The starting design is a 125-residue nanobody directed against a bacterial HicB family protein.

Target sequence: MKFNVTLDRDEDGAWIVECPSIPGCVSQGQTKEEALENIKDAIAACLQVRAERGLPLTIETHQVEVVA

Starting nanobody: QVQLVESGGGSVQAGGSLRLSCAASGSTDDILAMGWFRQAPGKEREGVAALNLITGRTYYANSVKGRFTVSLDNAKNTVYLQMNSLKPEDTALYYCAAGENFNFLYWKPSAYDYWGQGTQVTVSA

Modelled complex:
């Protein structure tokens, strides 16, 4: 499965990575590469727990066009 | 509610080994991650090691990689930190922490909902 993730830097310079289609799913790394690797582990755990609890695995995400 | 109790701290000469234990009790079914932190006098609390309890993946701070190993005994609800090749700079109060949320920011204390009282590790030259 493929998931879109977001990357941003926190005030301490660490990379914060989130998976928007899975509520609360967040991880980090000291490099982009590390953060991208670590979010895979977080996603796997979140999917397993959501399945065990009878929740939908993901929530909907959509693209919208904005004219500035 | 979850209670965490650390044990196994003590004094050792540089190059020695210690094994810390963190026993979890109470409502432990929802714990998703466990972590080890340490705090030396005059320094900020820092993350040392962490375990994703769902996947079994382990994480280590760069300063301890290759020397420290975290493991789990599911039957005893106990997480261990094996500390080898200890150095004076490893001297600190060591805390066990546990989290129930999907926040896997292992090095952030805010990711953890429960904390132990700490166990002292002292490494002499």
């Amino acid at each position: 499965m493929k998931f879109n993730v977001t990357l941003d830097r926190d005030e301490d310079g660490a990379w914060i990575v989130e998976c928007p289609s899975i509520p609360g799913c967040v991880s980090q790394g000291q490099t982009k590469e590390e953060a991208l690797e670590n979010i895979k582990d977080a996603i796997a755990a979140c999917l397993q727990v959501r399945a065990e609890r009878g929740l939908p695995l993901t929530i909907e995400t959509h693209q919208v066009e904005v004219v500035a | 509610q979850v209670q965490l109790v650390e044990s196994g701290g003590g004094s050792v000469q540089a190059g020695g080994s210690l094994r810390l234990s963190c026993a979890a009790s109470g409502s432990t079914d929802d714990i998703l991650a466990m972590g080890w932190f340490r705090q030396a006098p005059g320094k900020e609390r820092e993350g040392v090691a962490a375990l994703n309890l769902i996947t079994g993946r382990t994480y280590y701070a760069n300063s301890v990689k290759g020397r420290f190993t975290v493991s789990l005994d599911n039957a005893k609800n106990t997480v261990y930190l094996q500390m080898n090749s200890l150095k004076p700079e490893d001297t600190a109060l060591y805390y066990c922490a546990a989290g129930e949320n999907f926040n896997f920011l292992y090095w952030k204390p805010s990711a953890y909902d429960y904390w132990g009282q700490g166990t002292q590790v002292t490494v002499s030259a």

Residues are numbered sequentially along each chain, without an antibody numbering scheme. All structures and binding effects here are computed, not measured, and could be mistaken.

CDR2 lies against a target helix, where binder Asn52, Thr55 and Tyr59 hydrogen-bond to target Asp41, as does Tyr106 from CDR3. The rest of the CDR3 contact spans this helix and a neighboring strand. Binder Asp30 forms a salt bridge with target Arg53, and binder Lys108 pairs with target Asp10 and Asp12. Each step mutates the parent sequence, meaning the best design so far.

The first step is L105R in CDR3, and its predicted binding outlook is positive. Leucine rests against target Val26, Ser27 and Gln28. Arginine keeps these contacts, reaches target Ile16, and adds a salt bridge to Asp10 and a hydrogen bond to Gln28. A long stem with a charged tip seems to suit this partly greasy, partly acidic surface. The mutation enters the parent sequence.

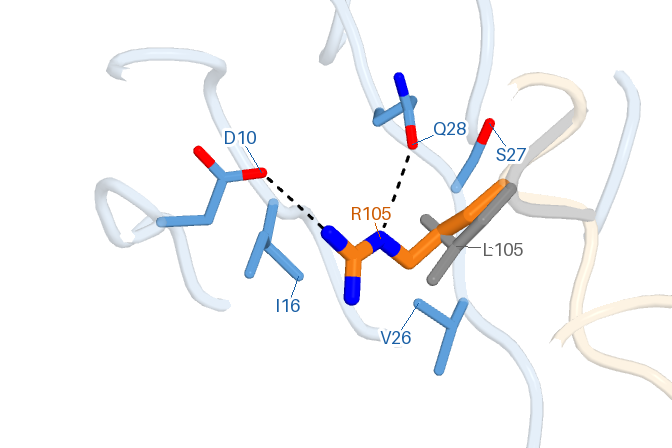
L105R beside target Asp10, Ile16, Val26, Ser27 and Gln28, with the old side chain gray, the new one orange and target residues blue. In every panel, a dashed line is a polar contact in that particular model; some don't hold up in repeat predictions, and the text doesn't count them.

Following F102G, N103G and R105A, the target is predicted to be bound far worse than by the parent sequence. Binder Phe102 had nestled against target Gly24, Cys46, Val49 and Arg50, while Asn103 only grazed the surface. The variant cannot be placed reliably, plausibly because it loses both the ring and the Arg105 salt bridge while glycines loosen the loop.

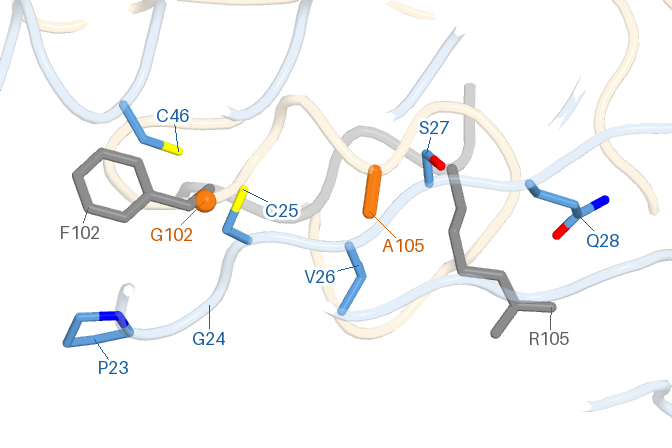
F102G and R105A near target Gly24, Val26, Gln28 and Cys46.

Once F104M and W107Q are made, the modelled interaction is severely undermined. Binder Phe104 lay against target Ala42 and Ala45, with its backbone hydrogen-bonded to Val26, whereas Trp107 only brushed target Gln28. No dependable arrangement emerges. Flexible methionine may replace the ring poorly, though the two effects cannot be separated.

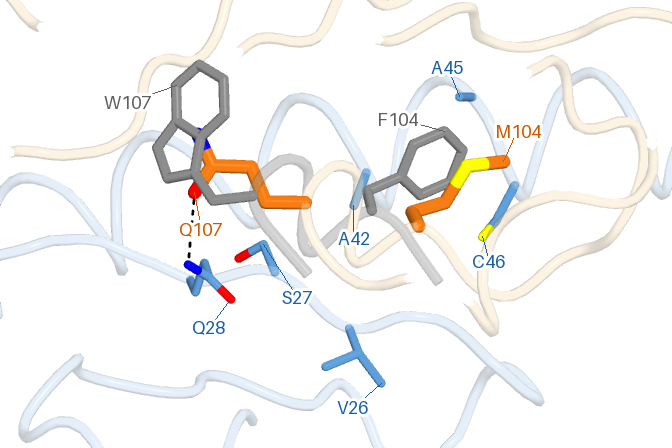
F104M and W107Q near target Val26, Gln28, Ala42 and Ala45.

If T55I, F102W and Y106L are made, the nanobody is expected to bind far worse. Binder Thr55 and Tyr106 lose the hydroxyls that bonded to target Asp41, and position 102 must accommodate a larger ring. The complex becomes uncertain, and any of the three could be responsible.

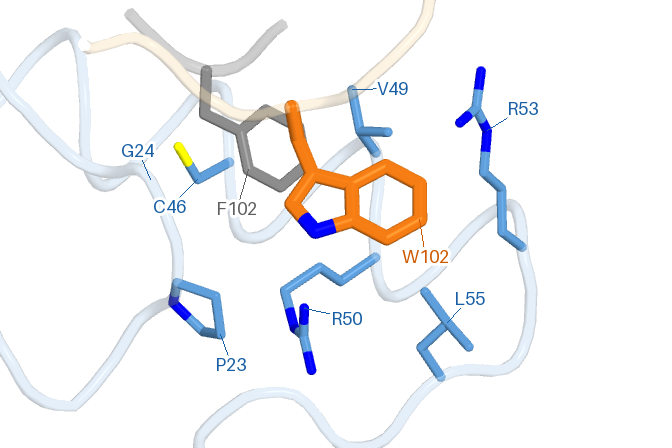
F102W near target Gly24, Cys46, Val49 and Arg50.

Introduced into the parent sequence, N103Y and R105N produce a large predicted loss in binding. Tyrosine adds bulk where asparagine skimmed target Gly24 and Val26, and the short, neutral Asn105 cannot reproduce the salt bridge to target Asp10. Either might explain why no convincing complex forms.

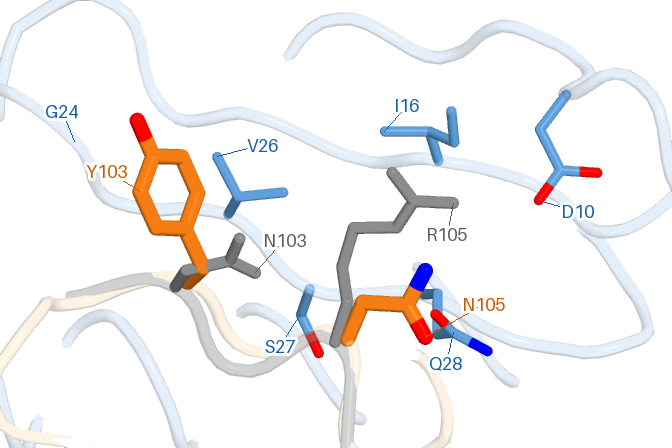
R105N and N103Y, overlaid on the parent's pose, near target Asp10, Gly24, Val26 and Gln28.

Y106K raises the prospect of a large loss in predicted affinity. Lysine might seem a natural partner for target Asp41, to which the tyrosine hydrogen-bonded, yet the nanobody no longer finds a well-defined position. A flexible, charged chain is apparently a poor substitute for the ring.

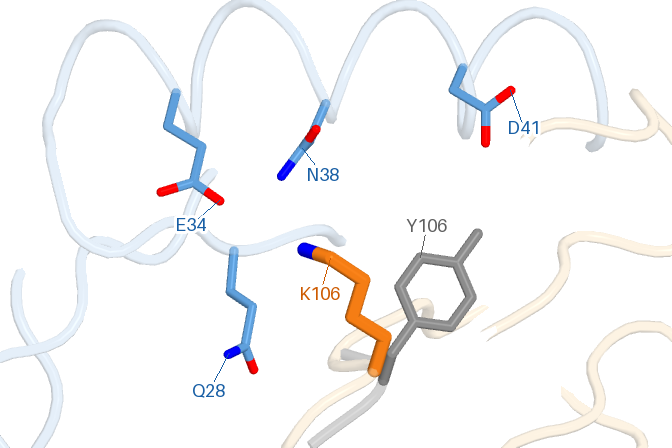
Y106K near target Gln28, Asn38 and Asp41.

For F104Y, the predicted outlook is strongly negative. Adding just a hydroxyl leaves the binding geometry unresolved. The phenylalanine sits against target Ala42 and Ala45, probably in a snug, nonpolar space with little room for an extra polar group.

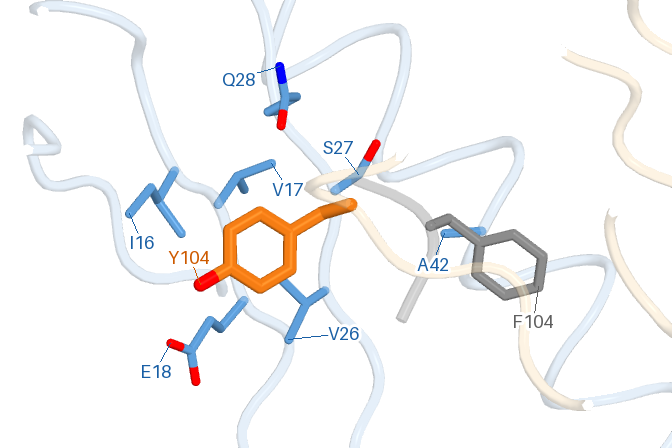
F104Y, overlaid on the parent's pose, near target Ile16, Val26, Ser27 and Ala42.

Following D30G, R57W and Y59T, predicted binding is far weaker. These mutations remove the side chains that paired with target Arg53 and hydrogen-bonded to target Asn38 and Asp41. No trustworthy complex results, perhaps because so many polar anchors go together.

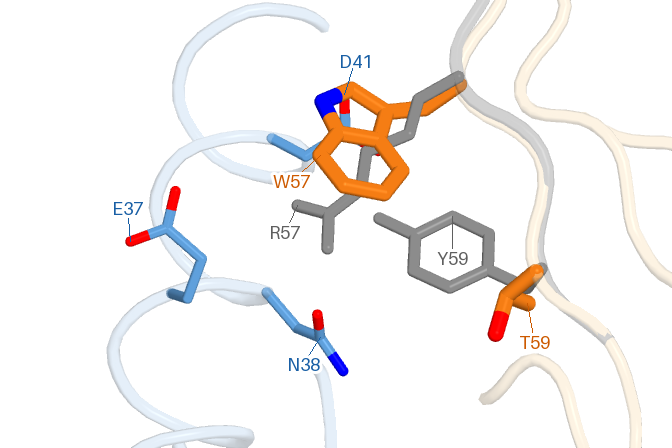
R57W and Y59T, overlaid on the parent's pose, near target Glu37, Asn38 and Asp41.

Once Y59S and F102K are made, the computed interaction is greatly weakened, and the nanobody's placement is unclear. Serine is probably too short to bridge target Asn38 and Asp41 as Tyr59 did. Lysine, meanwhile, brings positive charge to a largely nonpolar site beside target Arg50.

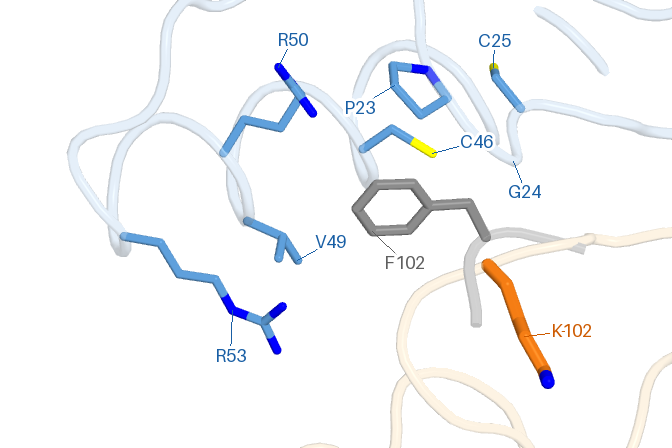
F102K near target Cys46, Val49, Arg50 and Arg53.

If L32I and W107Y are made, the nanobody is predicted to bind worse. In CDR1, Leu32 leans on target Val49, which isoleucine scarcely reaches, and binder Phe102 also loses contact with target Arg50. Tyr107 grazes target Gln28 much as tryptophan did. Looser packing along the helix is a plausible cause.

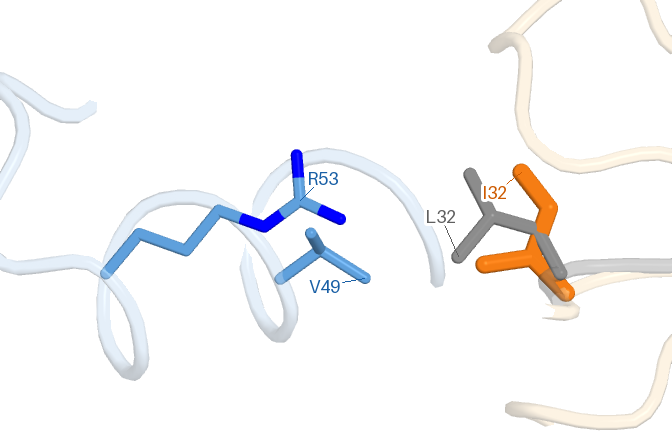
L32I near target Val49 and Arg53.

Introduced together, I54T and Y59H produce a steep fall in predicted binding, with no reliable docking. Binder Ile54 covered target Ala45, Gln48 and Val49, a patch that the smaller, polar threonine would cover less well. Histidine may also fall short of the tyrosine's hydrogen bond to target Asp41.

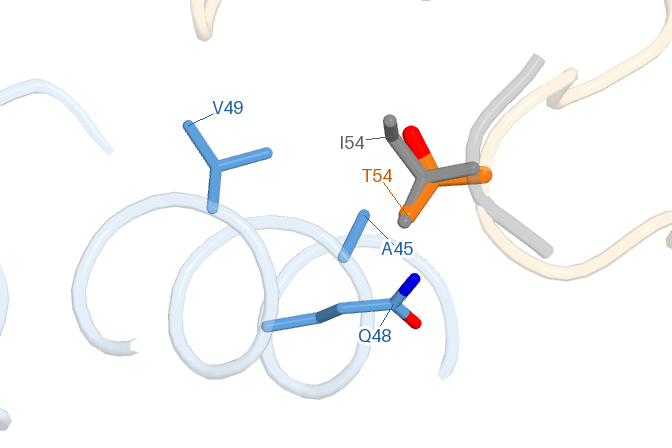
I54T near target Ala45, Gln48 and Val49.

D29S with F102Y signals a predicted affinity gain. Binder position 29 makes no lasting contact before or after. Tyr102 keeps the backbone hydrogen bond to target Val26 and gives up Val49 but reaches Ile22 and Cys25, while binder Asn103 settles against target Val26. A better fit to the target loop may explain the gain, although Ser29 could contribute indirectly. Both mutations are carried forward.

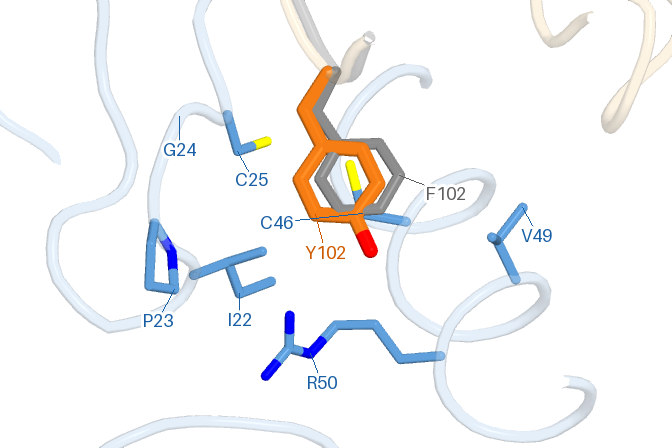
F102Y near target Ile22, Gly24, Cys25, Cys46 and Arg50.

The predicted outlook for I54L with R57T is strongly negative. Leucine retains target Ala45 but loses Gln48 and Val49. Threonine hydrogen-bonds to target Asp41, whereas arginine reached Asn38. Some contacts appear elsewhere, but binder Asp30 loses its salt bridge and Tyr102 withdraws from target Ile22 and Cys25, suggesting a shift across the interface.

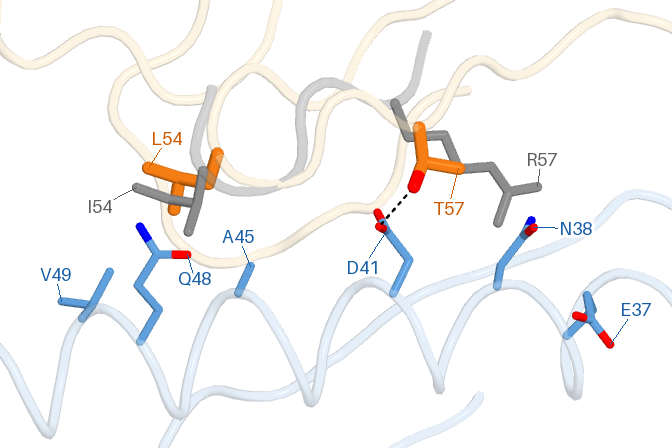
I54L and R57T near target Asn38, Asp41, Ala45, Gln48 and Val49.

Following F104T, the target is expected to be bound far less well, and no clear binding mode remains. Threonine probably leaves the space by target Ala42 and Ala45 underfilled. Together with the tyrosine result, this suggests a site closely matched to phenylalanine.

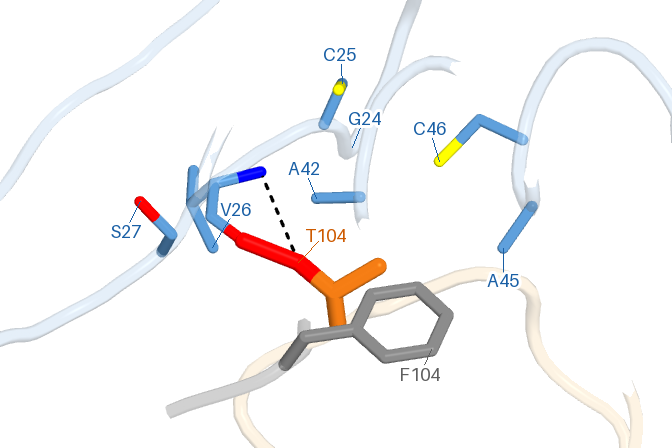
F104T near target Val26, Ala42, Ala45 and Cys46.

Once W107T is made, the modelled interaction is weakened. Threonine gains a hydrogen bond to target Gln28, which tryptophan hardly met, but binder Arg105 loses its own bond to that residue. The new bond may simply displace a more useful one.

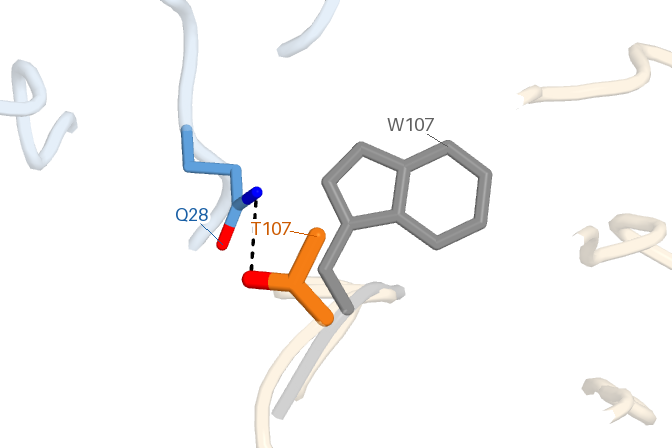
W107T beside target Gln28.

If N101G, W107F and K108L are made, the nanobody is predicted to bind better. Binder Trp107 and Lys108 by now only brush target Gln28, and none of the three new residues holds a steady contact. The contacts do not explain the gain, though an effect on CDR3 shape is possible. All three join the parent sequence.

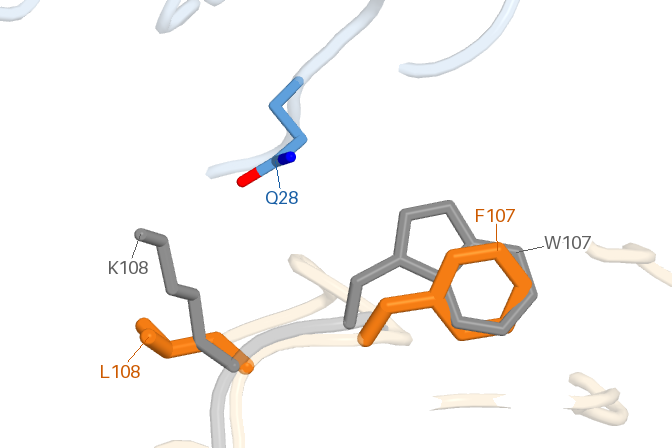
K108L and W107F near target Gln28.

Introduced into the parent sequence, T58P and Y106F produce a predicted gain in binding. Binder position 58 stays clear of the target, and Phe106 gives up the hydrogen bond to target Asp41, so no new contact accounts for the result. Proline may stiffen CDR2. Given the lysine result, the ring at 106 seems to matter more than its hydroxyl. Both mutations are kept.

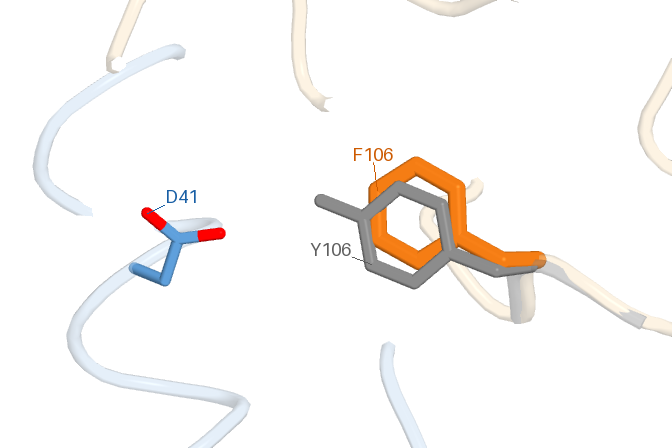
Y106F near target Asp41.

This design is the best overall and is predicted to bind far better than the start, with a confidently modelled interface. It carries D29S, T58P, N101G, F102Y, L105R, Y106F, W107F and K108L.

Final nanobody: QVQLVESGGGSVQAGGSLRLSCAASGSTSDILAMGWFRQAPGKEREGVAALNLITGRPYYANSVKGRFTVSLDNAKNTVYLQMNSLKPEDTALYYCAAGEGYNFRFFLPSAYDYWGQGTQVTVSA

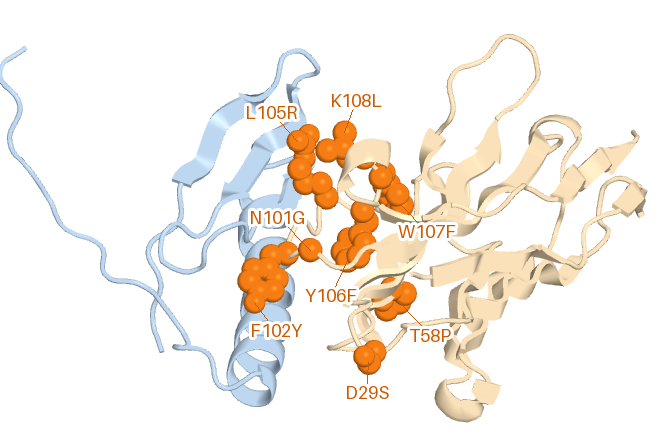
The final complex, with the target pale blue, the binder pale orange and side chains that differ from the start shown as orange spheres.

The predictions favor a binder that grips both the target's helix and its adjacent strand. In CDR3, they favor tyrosine at 102 against target Ile22, Gly24, Cys25 and Cys46, and phenylalanine at 104 against Ala42 and Ala45, both with backbone hydrogen bonds to Val26. Arginine at 105 reaches target Asp10 and Gln28, and position 106 appears to need an aromatic ring.

Along the helix, the favored designs keep polar Asn52, Thr55, Arg57 and Tyr59 around target Asn38 and Asp41, nonpolar Leu32 and Ile54 against target Val49, and Asp30 opposite target Arg53. The case for these is less direct, since none was changed alone.

The predictions argue against shrinking or adding polarity at binder position 104, placing lysine at 106, or competing with Arg105 for target Gln28. They leave more freedom at binder positions 29, 58, 101 and 108, which lie outside the close contacts of the final design.